# Editing a minibinder against a histidine kinase

The target is a histidine kinase from Pseudorhodobacter sp. MZDSW-24AT, possibly just one domain of it.

Target sequence: MIDWSRVQELKTEIGADDFFDVIDVFLQETDAVVARLPNLSDPQSLANDLHFLKGSALNLGFAELAEICQDGEKLMASGVEEMSAQAILDVYARSRRAFLGGIGILAA

Starting binder: RRRRRRRRRRRLRRLRRRAFQELKGIIKEIYERLDDEEASQEILQLLFSYLDILSEVKQRGLEDFTEEELERLFAEAPRRFRREFRRAIRRR

Here is the predicted structure of the unmutated complex.
Amino acid sequence: MIDWSRVQELKTEIGADDFFDVIDVFLQETDAVVARLPNLSDPQSLANDLHFLKGSALNLGFAELAEICQDGEKLMASGVEEMSAQAILDVYARSRRAFLGGIGILAA
Amino acid sequence: RRRRRRRRRRRLRRLRRRAFQELKGIIKEIYERLDDEEASQEILQLLFSYLDILSEVKQRGLEDFTEEELERLFAEAPRRFRREFRRAIRRR
């Protein structure tokens, strides 16, 4: 689920001229963090990456991703040894697809 | 006055674009010096910092900044980015 009000706010903050360029950098780096999640075995490294993913999610309006990342951070803080990276990967893939579809319309 | 407001908006646009261009240059340097995992974390941190500056200007309103304050705010962003970059390299 995408918070489109936040997406519009973000476009206003960045400005129409640079909006897509900034988004491209955000998505490129967020992709990299998400892709490495299944390979992280250290709870501290995973919690750290969930922190960055939550930050990206909040900025981009990926509301569902932000919630699952925050839930994951809470699990790591409570001492849970393991959580499913697949759920995060699935939510991110859906959110990314919906976001790109929607900003193509907003670009008009 | 409407003309003064438009001129100030044009200046903001130029300053934020220049700051983003400098940020992109620093991102390229990050990829040259750090492995992919560290690079992505550092780049996201820089992007958050850039957006925080833009959000501050929007929240206070452009009228609350002098031209000098705007220039100083955006001039400090690249210096902060480079300081953070140098710190990250040293951690290696």
């Amino acid at each position: 689920m995408i918070d489109w009000s936040r997406v519009q706010e973000l476009k206003t903050e960045i400005g129409a001229d640079d909006f897509f360029d900034v988004i491209d950098v955000f998505l490129q780096e967020t992709d990299a963090v998400v892709a490495r999640l299944p390979n992280l075995s250290d709870p501290q490294s995973l919690a750290n990456d969930l922190h960055f993913l939550k930050g990206s999610a909040l900025n981009l309006g990926f509301a569902e991703l932000a919630e699952i990342c925050q839930d994951g951070e809470k699990l790591m803080a409570s001492g849970v040894e393991e959580m499913s990276a697949q759920a995060i990967l699935d939510v991110y893939a859906r959110s990314r697809r919906a976001f790109l579809g929607g900003i193509g319309i907003l670009a008009a | 006055r409407r003309r003064r407001r438009r001129r100030r908006r044009r200046r903001l646009r130029r300053l934020r674009r220049r700051a983003f261009q400098e940020l992109k240059g620093i991102i390229k340097e990050i990829y040259e010096r750090l492995d992919d995992e560290e690079a992505s974390q550092e780049i996201l941190q820089l992007l958050f910092s850039y957006l925080d500056i833009l959000s501050e200007v929007k929240q206070r309103g452009l009228e609350d900044f002098t031209e000098e304050e705007l220039e100083r705010l955006f001039a400090e962003a690249p210096r902060r980015f480079r300081r953070e970059f140098r710190r990250a390299i040293r951690r290696r």

Every structure and outcome here is computed, and none comes from a binding experiment.

## The binder's first helix and the target's aspartates

Does F20W/E32A/Q41H/K58R hurt the starting binder's binding?

Prediction: No, it helps. The binder's larger W20 keeps phenylalanine's contacts with target D18, D21 and V22, reaches V25 and hydrogen-bonds to D21. Binder R58 forms salt bridges with target E9 and E13, where lysine bridged only E9, although it lies near the positive R6. H41 keeps glutamine's contacts, and position 32 stays off the interface. No single edit can take the credit. All four carry forward into the parent, the best design so far, on which each new mutant is built.

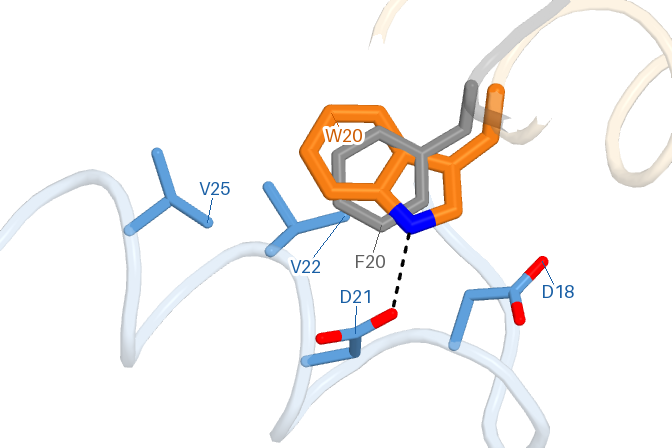
Binder edit F20W beside target D18, D21, V22 and V25, with the old side chain gray, the new one orange and target residues blue. In every panel, a dashed line is a polar contact in that particular model; the discussion ignores those that don't recur across predictions.

If we introduced R17H/F48L, should we expect the binder to improve?

Prediction: No, expect a steep decline. Binder R17 pairs with target D17 and D18, and the mostly neutral histidine loses both. Binder F48 lies against target F26, F52, G55 and S56, while leucine falls short of S56. Binder W20 and K24 also lose their polar links to target D21. Either edit could be responsible, and the parent stays.

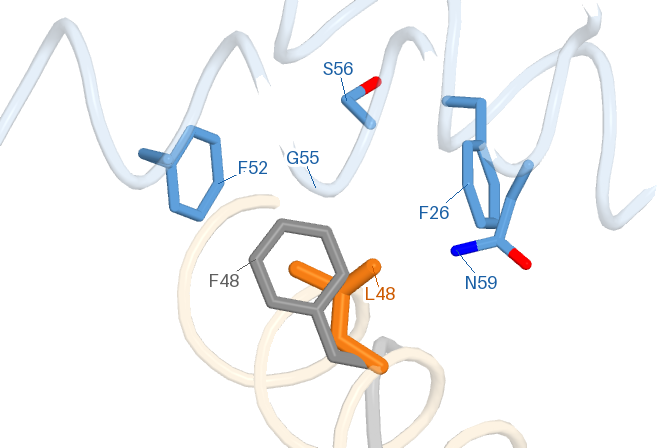
F48L near target F26, F52, G55, S56 and N59.

Is W20Y/Y31R/E37D/P78A an upgrade?

Prediction: No, a major downgrade, with no reliable binding arrangement. In the parent, W20 covers target V22 and V25, Y31 hydrogen-bonds to target Q28 and E29, and E37 rests against target R36. Binder P78 makes no lasting contact. Tyrosine at 20 might press a hydroxyl against the valines, but there are no trustworthy new contacts to check.

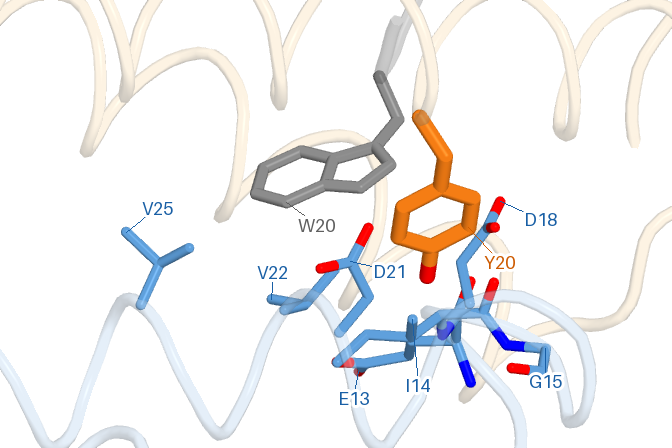
W20Y overlaid on the parent's pose, near target D18, D21, V22 and V25.

Rank R3A/Y31R/E37D/H41I against the parent: which binds more strongly?

Prediction: Neither; they look equivalent. Binder R31 replaces tyrosine's hydrogen bonds with a salt bridge to target E29, and D37 gains one with target R36. Binder I41 still touches target F52 but cannot hydrogen-bond to D49, and position 3 is off the interface. Gains and losses may cancel, and the parent is kept. Since Y31R and E37D are tolerated here, W20Y or P78A more likely explains the previous result.

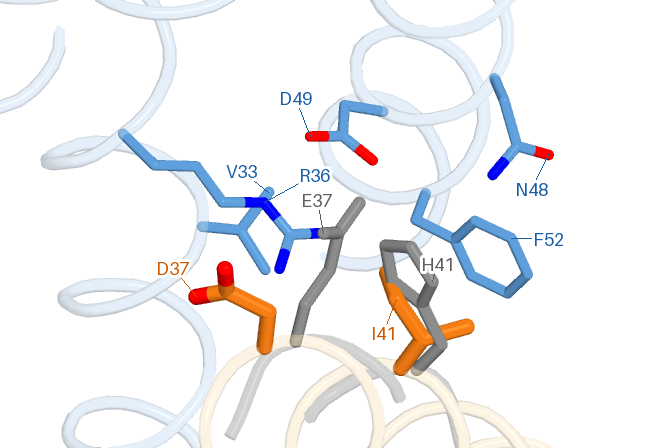
H41I and E37D near target R36, D49 and F52.

Would R17G/W20F/F48L/R58K be a stronger or a weaker candidate?

Prediction: Much weaker, it seems. Binder G17 has no side chain to pair with the target's aspartates, and L48 now reaches only target F26. The reversions also give up contacts: binder F20 loses target V25 and the D21 hydrogen bond, and K58 loses the salt bridges. The starting design docks with both of those residues, so suspicion falls more on positions 17 and 48.

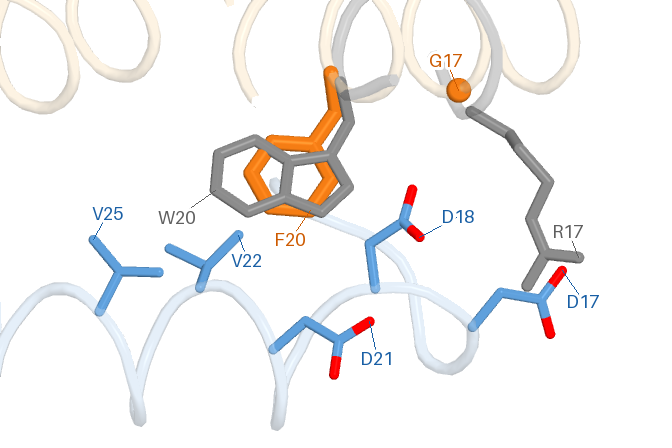
W20F and R17G beside target D17, D18, D21, V22 and V25.

Suppose R1S/L23I were present. Would this become a poorer binder?

Prediction: No, a better one. Neither position steadily touches the target before or after, and binder R16 even loses a hydrogen bond to the backbone of target I14. The contacts do not explain the gain, though an effect on the binder's own fold is possible. Both edits carry forward into the new parent.

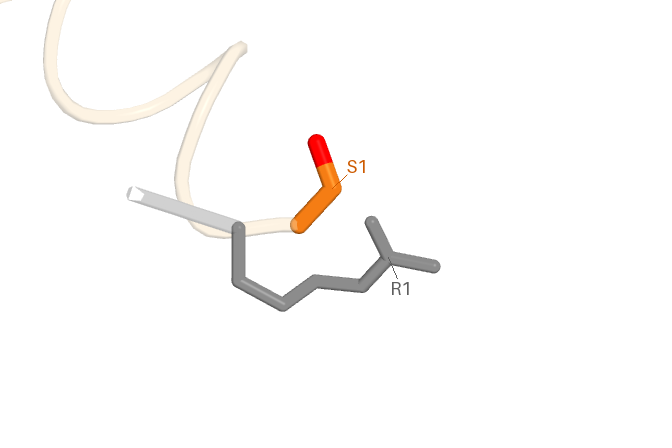
R1S, with no target residue close enough to draw.

Does W20Y/E37A/S40K/R58Y hurt binding?

Prediction: Yes, badly, and the binder finds no convincing placement. The edits remove binder W20's indole, shorten the side chain beside target R36, replace the small S40 that hydrogen-bonds to target E29, and erase R58's charge beside target E9 and E13. W20Y again accompanies a large loss, but again it is not alone.

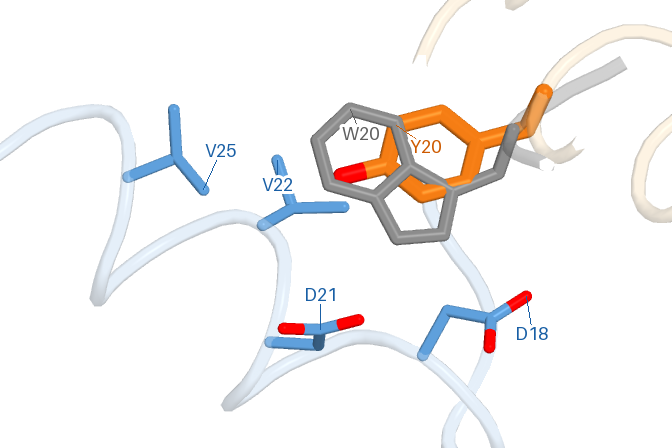
W20Y superimposed on the parent's pose, beside target D18, D21, V22 and V25.

## The binder's second helix and the target's phenylalanines

If we introduced R17Q/S40K/F48V/L51G, should we expect an improvement?

Prediction: No, expect a sharp decline, with no dependable docking. The parent's L51 nestles among target L10, I14, F26 and N59, next to F48. Glycine and valine would leave much of this hydrophobic surface uncovered, and glycine may loosen the helix. Binder Q17 also lacks the charge for target D18, and K40 may crowd the site of the serine's hydrogen bond.

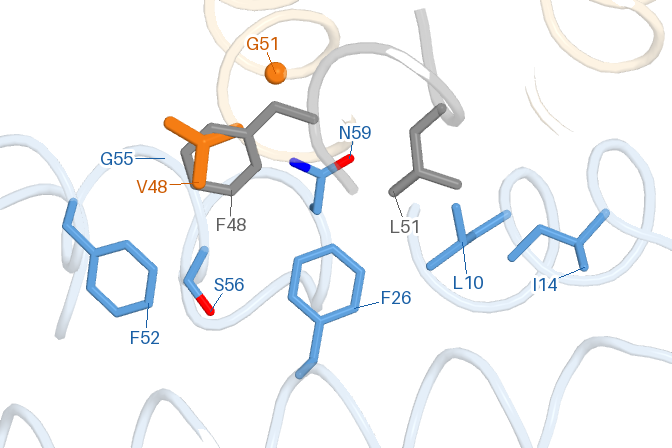
F48V and L51G near target L10, I14, F26 and F52.

Is L44V/F48K an upgrade?

Prediction: No, a large downgrade. Binder L44 touches target F26, E29 and F52, and the shorter valine loses F26. Binder K48 gives up all of phenylalanine's contacts and only grazes target N59. Both edits thus withdraw from F26, and a charged side chain is probably a poor match for its nonpolar ring.

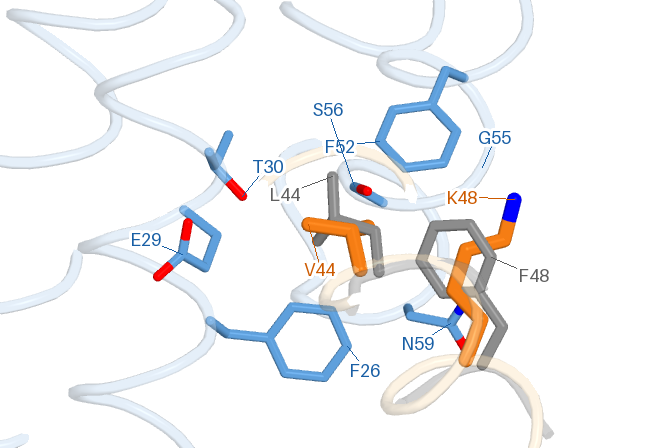
L44V and F48K around target F26, E29, F52 and N59.

Rank E37I/S40D against the parent: which binds more strongly?

Prediction: The parent, by far; the mutant has no credible bound position. Binder D40 would put a negative charge where serine hydrogen-bonds to the negative target E29, while I37 removes an acid beside target R36. Poorer charge matching is a plausible cause, though the edits cannot be separated.

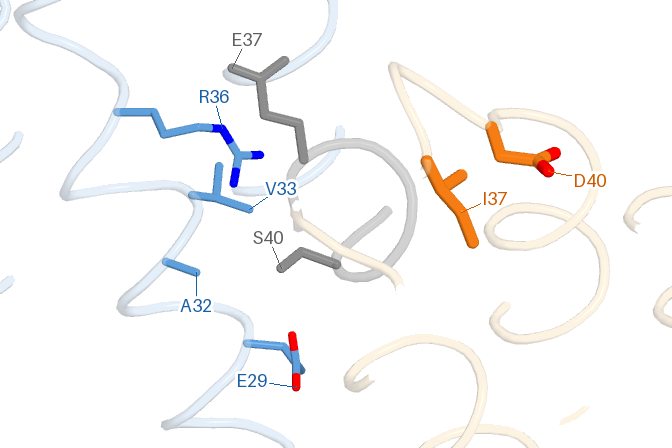
S40D and E37I laid onto the parent's pose, near target E29, V33 and R36.

Would Y31A/L44V/L47A/R58K be a stronger or a weaker candidate?

Prediction: Far weaker, it seems, with the docking left uncertain. Binder L47 lies against target V25 and F26, so trimming it along with L44 probably hollows out the hydrophobic centre. Binder A31 cannot supply tyrosine's hydrogen bond to target E29, and K58 may pair less fully with the target's glutamates.

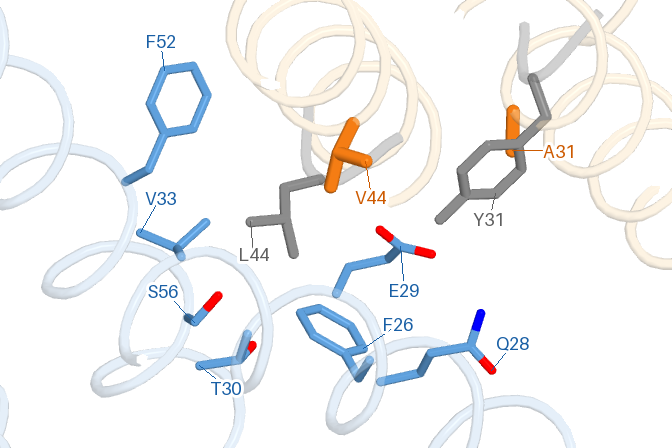
L44V and Y31A overlaid on the parent's pose, near target F26, Q28, E29 and F52.

Suppose K24F/F48H were present. Would this become a poorer binder?

Prediction: Yes, a poorer one. Binder F24 trades lysine's salt bridge with target D21 for a glancing touch on V25, and W20 loses its hydrogen bond to D21. Binder H48 keeps target F26 and G55 but loses F52 and S56. The smaller, more polar ring seems only a partial substitute for phenylalanine.

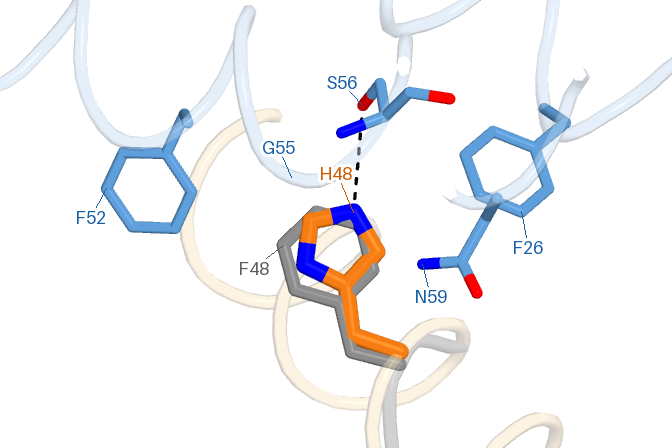
F48H facing target F26, F52, G55, S56 and N59.

## The polar rim and the surface it surrounds

Does D36R/H41M hurt binding?

Prediction: Yes, severely, and no well-defined complex emerges. Binder D36 only brushes the target's R36, but arginine there would bring like charges together. Binder M41 would give up histidine's hydrogen bond to target D49. That bond is also absent from the tolerated mutant containing H41I, so the charge reversal is the likelier culprit.

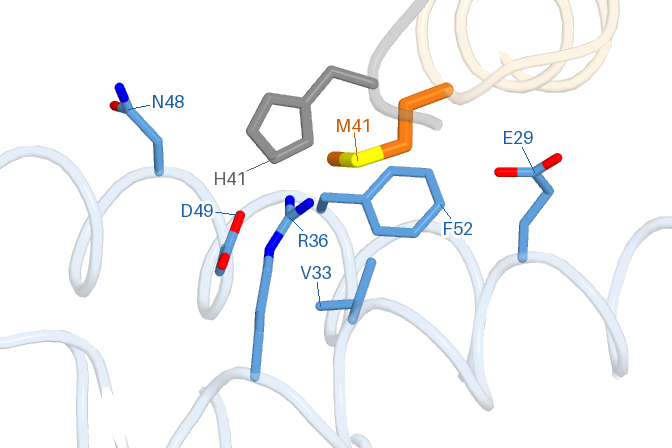
H41M near target R36, N48, D49 and F52.

If we introduced R16Q/L47K, should we expect an improvement?

Prediction: No, expect a large decline, without a trustworthy binding mode. The parent's R16 hydrogen-bonds to the backbone of target T12 and E13 and leans on I14; glutamine has less reach. Binder K47 would set a charge against target V25 and F26, which is probably costly on so oily a surface.

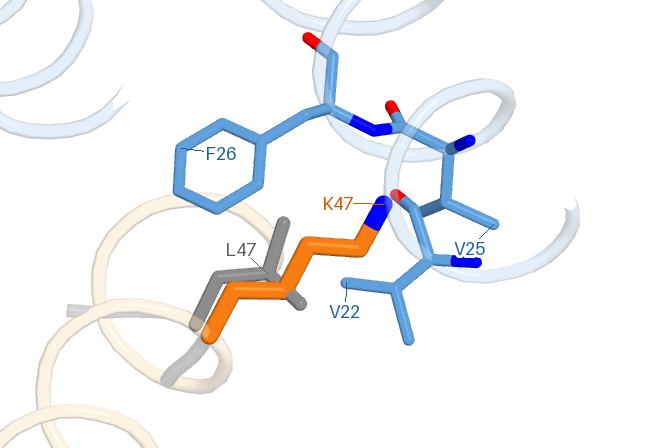
L47K superimposed on the parent's pose, beside target V22, V25 and F26.

Is R16Q/H41I/F48Y/S55N an upgrade?

Prediction: No, a downgrade. Binder Y48 keeps phenylalanine's contacts and adds hydrogen bonds to target S56 and the F52 backbone. However, binder Q16 retains only its bond to the target's E13 backbone, I41 loses target D49, and L44 slips off target F52. Binder position 55 skims target E13 either way. Extra hydrogen bonds evidently do not guarantee a gain. Because this mutant still docks with R16Q, L47K looks the more damaging edit in the previous one.

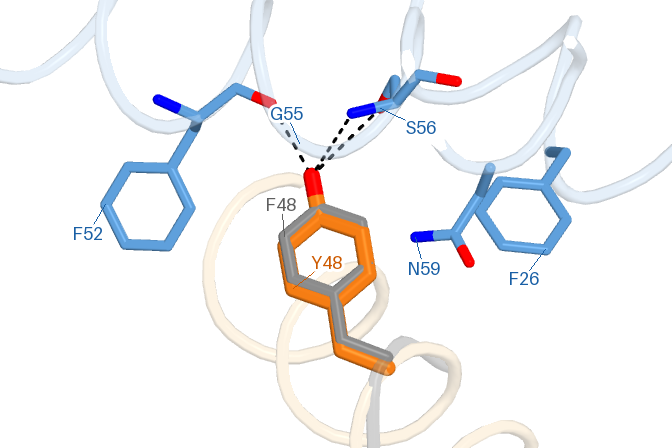
F48Y against target F26, F52, G55, S56 and N59.

Rank K24R/L51Q against the parent: which binds more strongly?

Prediction: The parent, by a wide margin, and the mutant's placement is unresolved. Binder R24 keeps the charge that pairs with target D21. Binder Q51, however, would put a polar amide among target L10, I14 and F26, making it the more plausible cause.

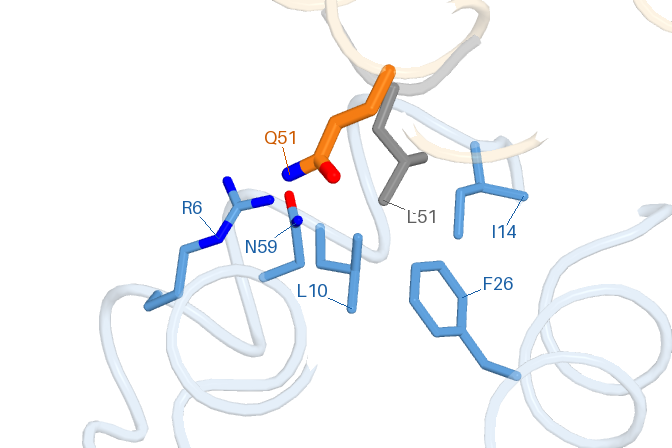
L51Q laid onto the parent's pose, among target L10, I14, F26 and N59.

Would Y31L/L44I be a stronger or a weaker candidate?

Prediction: Weaker, it seems. Binder L31 loses tyrosine's hydrogen bond to target E29 and makes no lasting contact. Binder I44 keeps target E29 but loses both F26 and F52. Isoleucine is as large as leucine but branches nearer the backbone, which suggests that shape matters here.

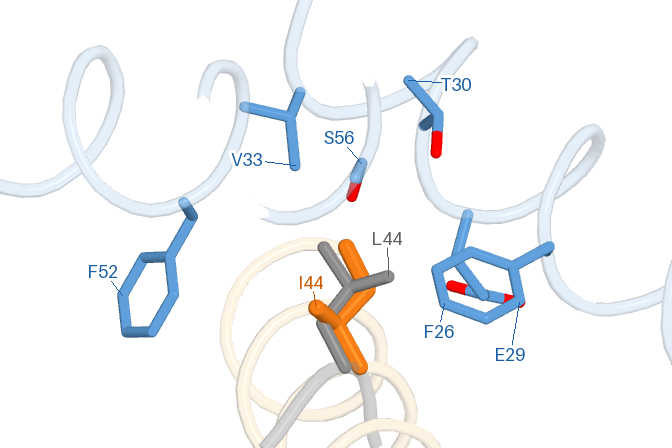
L44I near target F26, E29 and F52.

Suppose R16N/L44W were present. Would this become a poorer binder?

Prediction: Yes, a much poorer one. Binder W44 keeps leucine's contacts and adds target T30 and S56, yet binder S40 and H41 lose their hydrogen bonds to target E29 and D49. The bulky ring may displace its neighbours. Binder N16 also swaps arginine's contacts for a hydrogen bond to the target's I14 backbone, so it may share the blame.

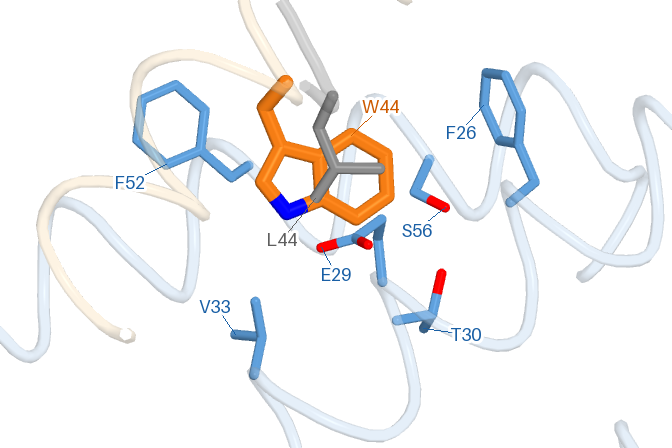
L44W among target F26, E29, T30, F52 and S56.

Does L44V/Q45K/S55I/R58Y hurt binding?

Prediction: Yes, greatly, and the binder has no reliable fit. Binder Q45 and S55 only skim target F52 and E13, so they have few contacts to lose. Likelier causes are valine's shorter reach toward target F26 and the loss of binder R58's salt bridges with target E9 and E13.

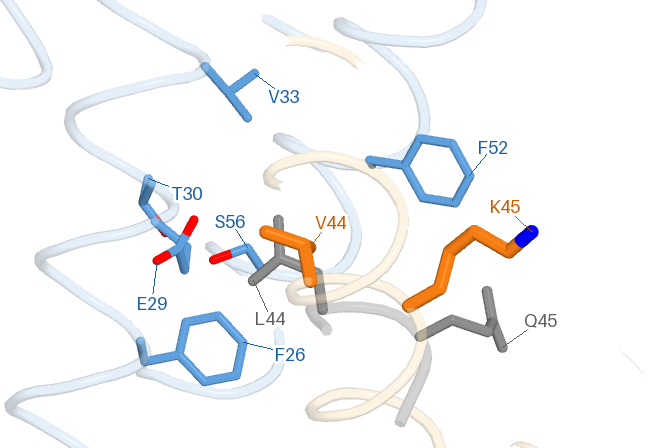
L44V and Q45K near target F26, E29 and F52.

## The interface as a whole

The best design is the parent formed by adding R1S/L23I to F20W/E32A/Q41H/K58R. It is predicted to bind better than the start, with a confidently modelled interface.

Final binder: SRRRRRRRRRRLRRLRRRAWQEIKGIIKEIYARLDDEEASHEILQLLFSYLDILSEVRQRGLEDFTEEELERLFAEAPRRFRREFRRAIRRR

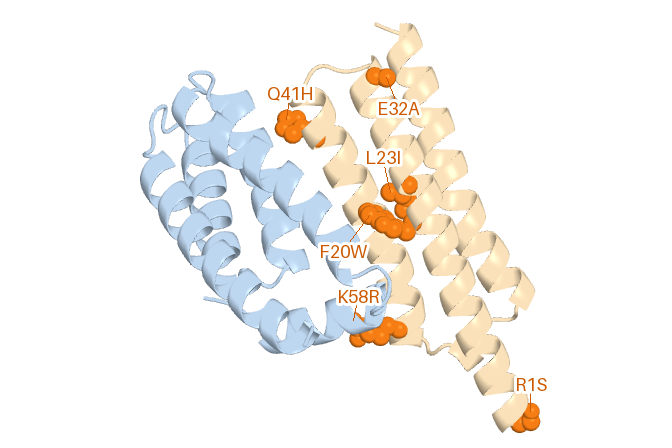
The final complex, with the target pale blue, the binder pale orange and side chains that differ from the start as orange spheres.

What does this target want? Since edits always come in groups, preferences at single positions remain inferences. The predictions favor a hydrophobic centre over target F26 and its neighbours, made of binder L44, L47, F48 and L51, with L54 against target I14. Every mutant that alters 44, 47, 48 or 51 fares worse, whether the replacement is smaller, larger, differently branched or more polar.

Around that centre, they favor tryptophan at binder position 20, covering target V22 and V25 and bonding to D21. Positive side chains at binder 17, 24 and 58 meet target D18, D21 and E9/E13 respectively, while binder R16 reaches the backbone of target T12 and E13. Target E29 is best met by a small serine at binder 40 and a donor such as tyrosine or arginine at 31. Binder 37 appears to suit an acid beside target R36, and binder 41 accepts glutamine, histidine or isoleucine against target F52.

The predictions argue against charges or gaps in the hydrophobic centre, tyrosine at binder 20, and like charges facing target E29 or R36.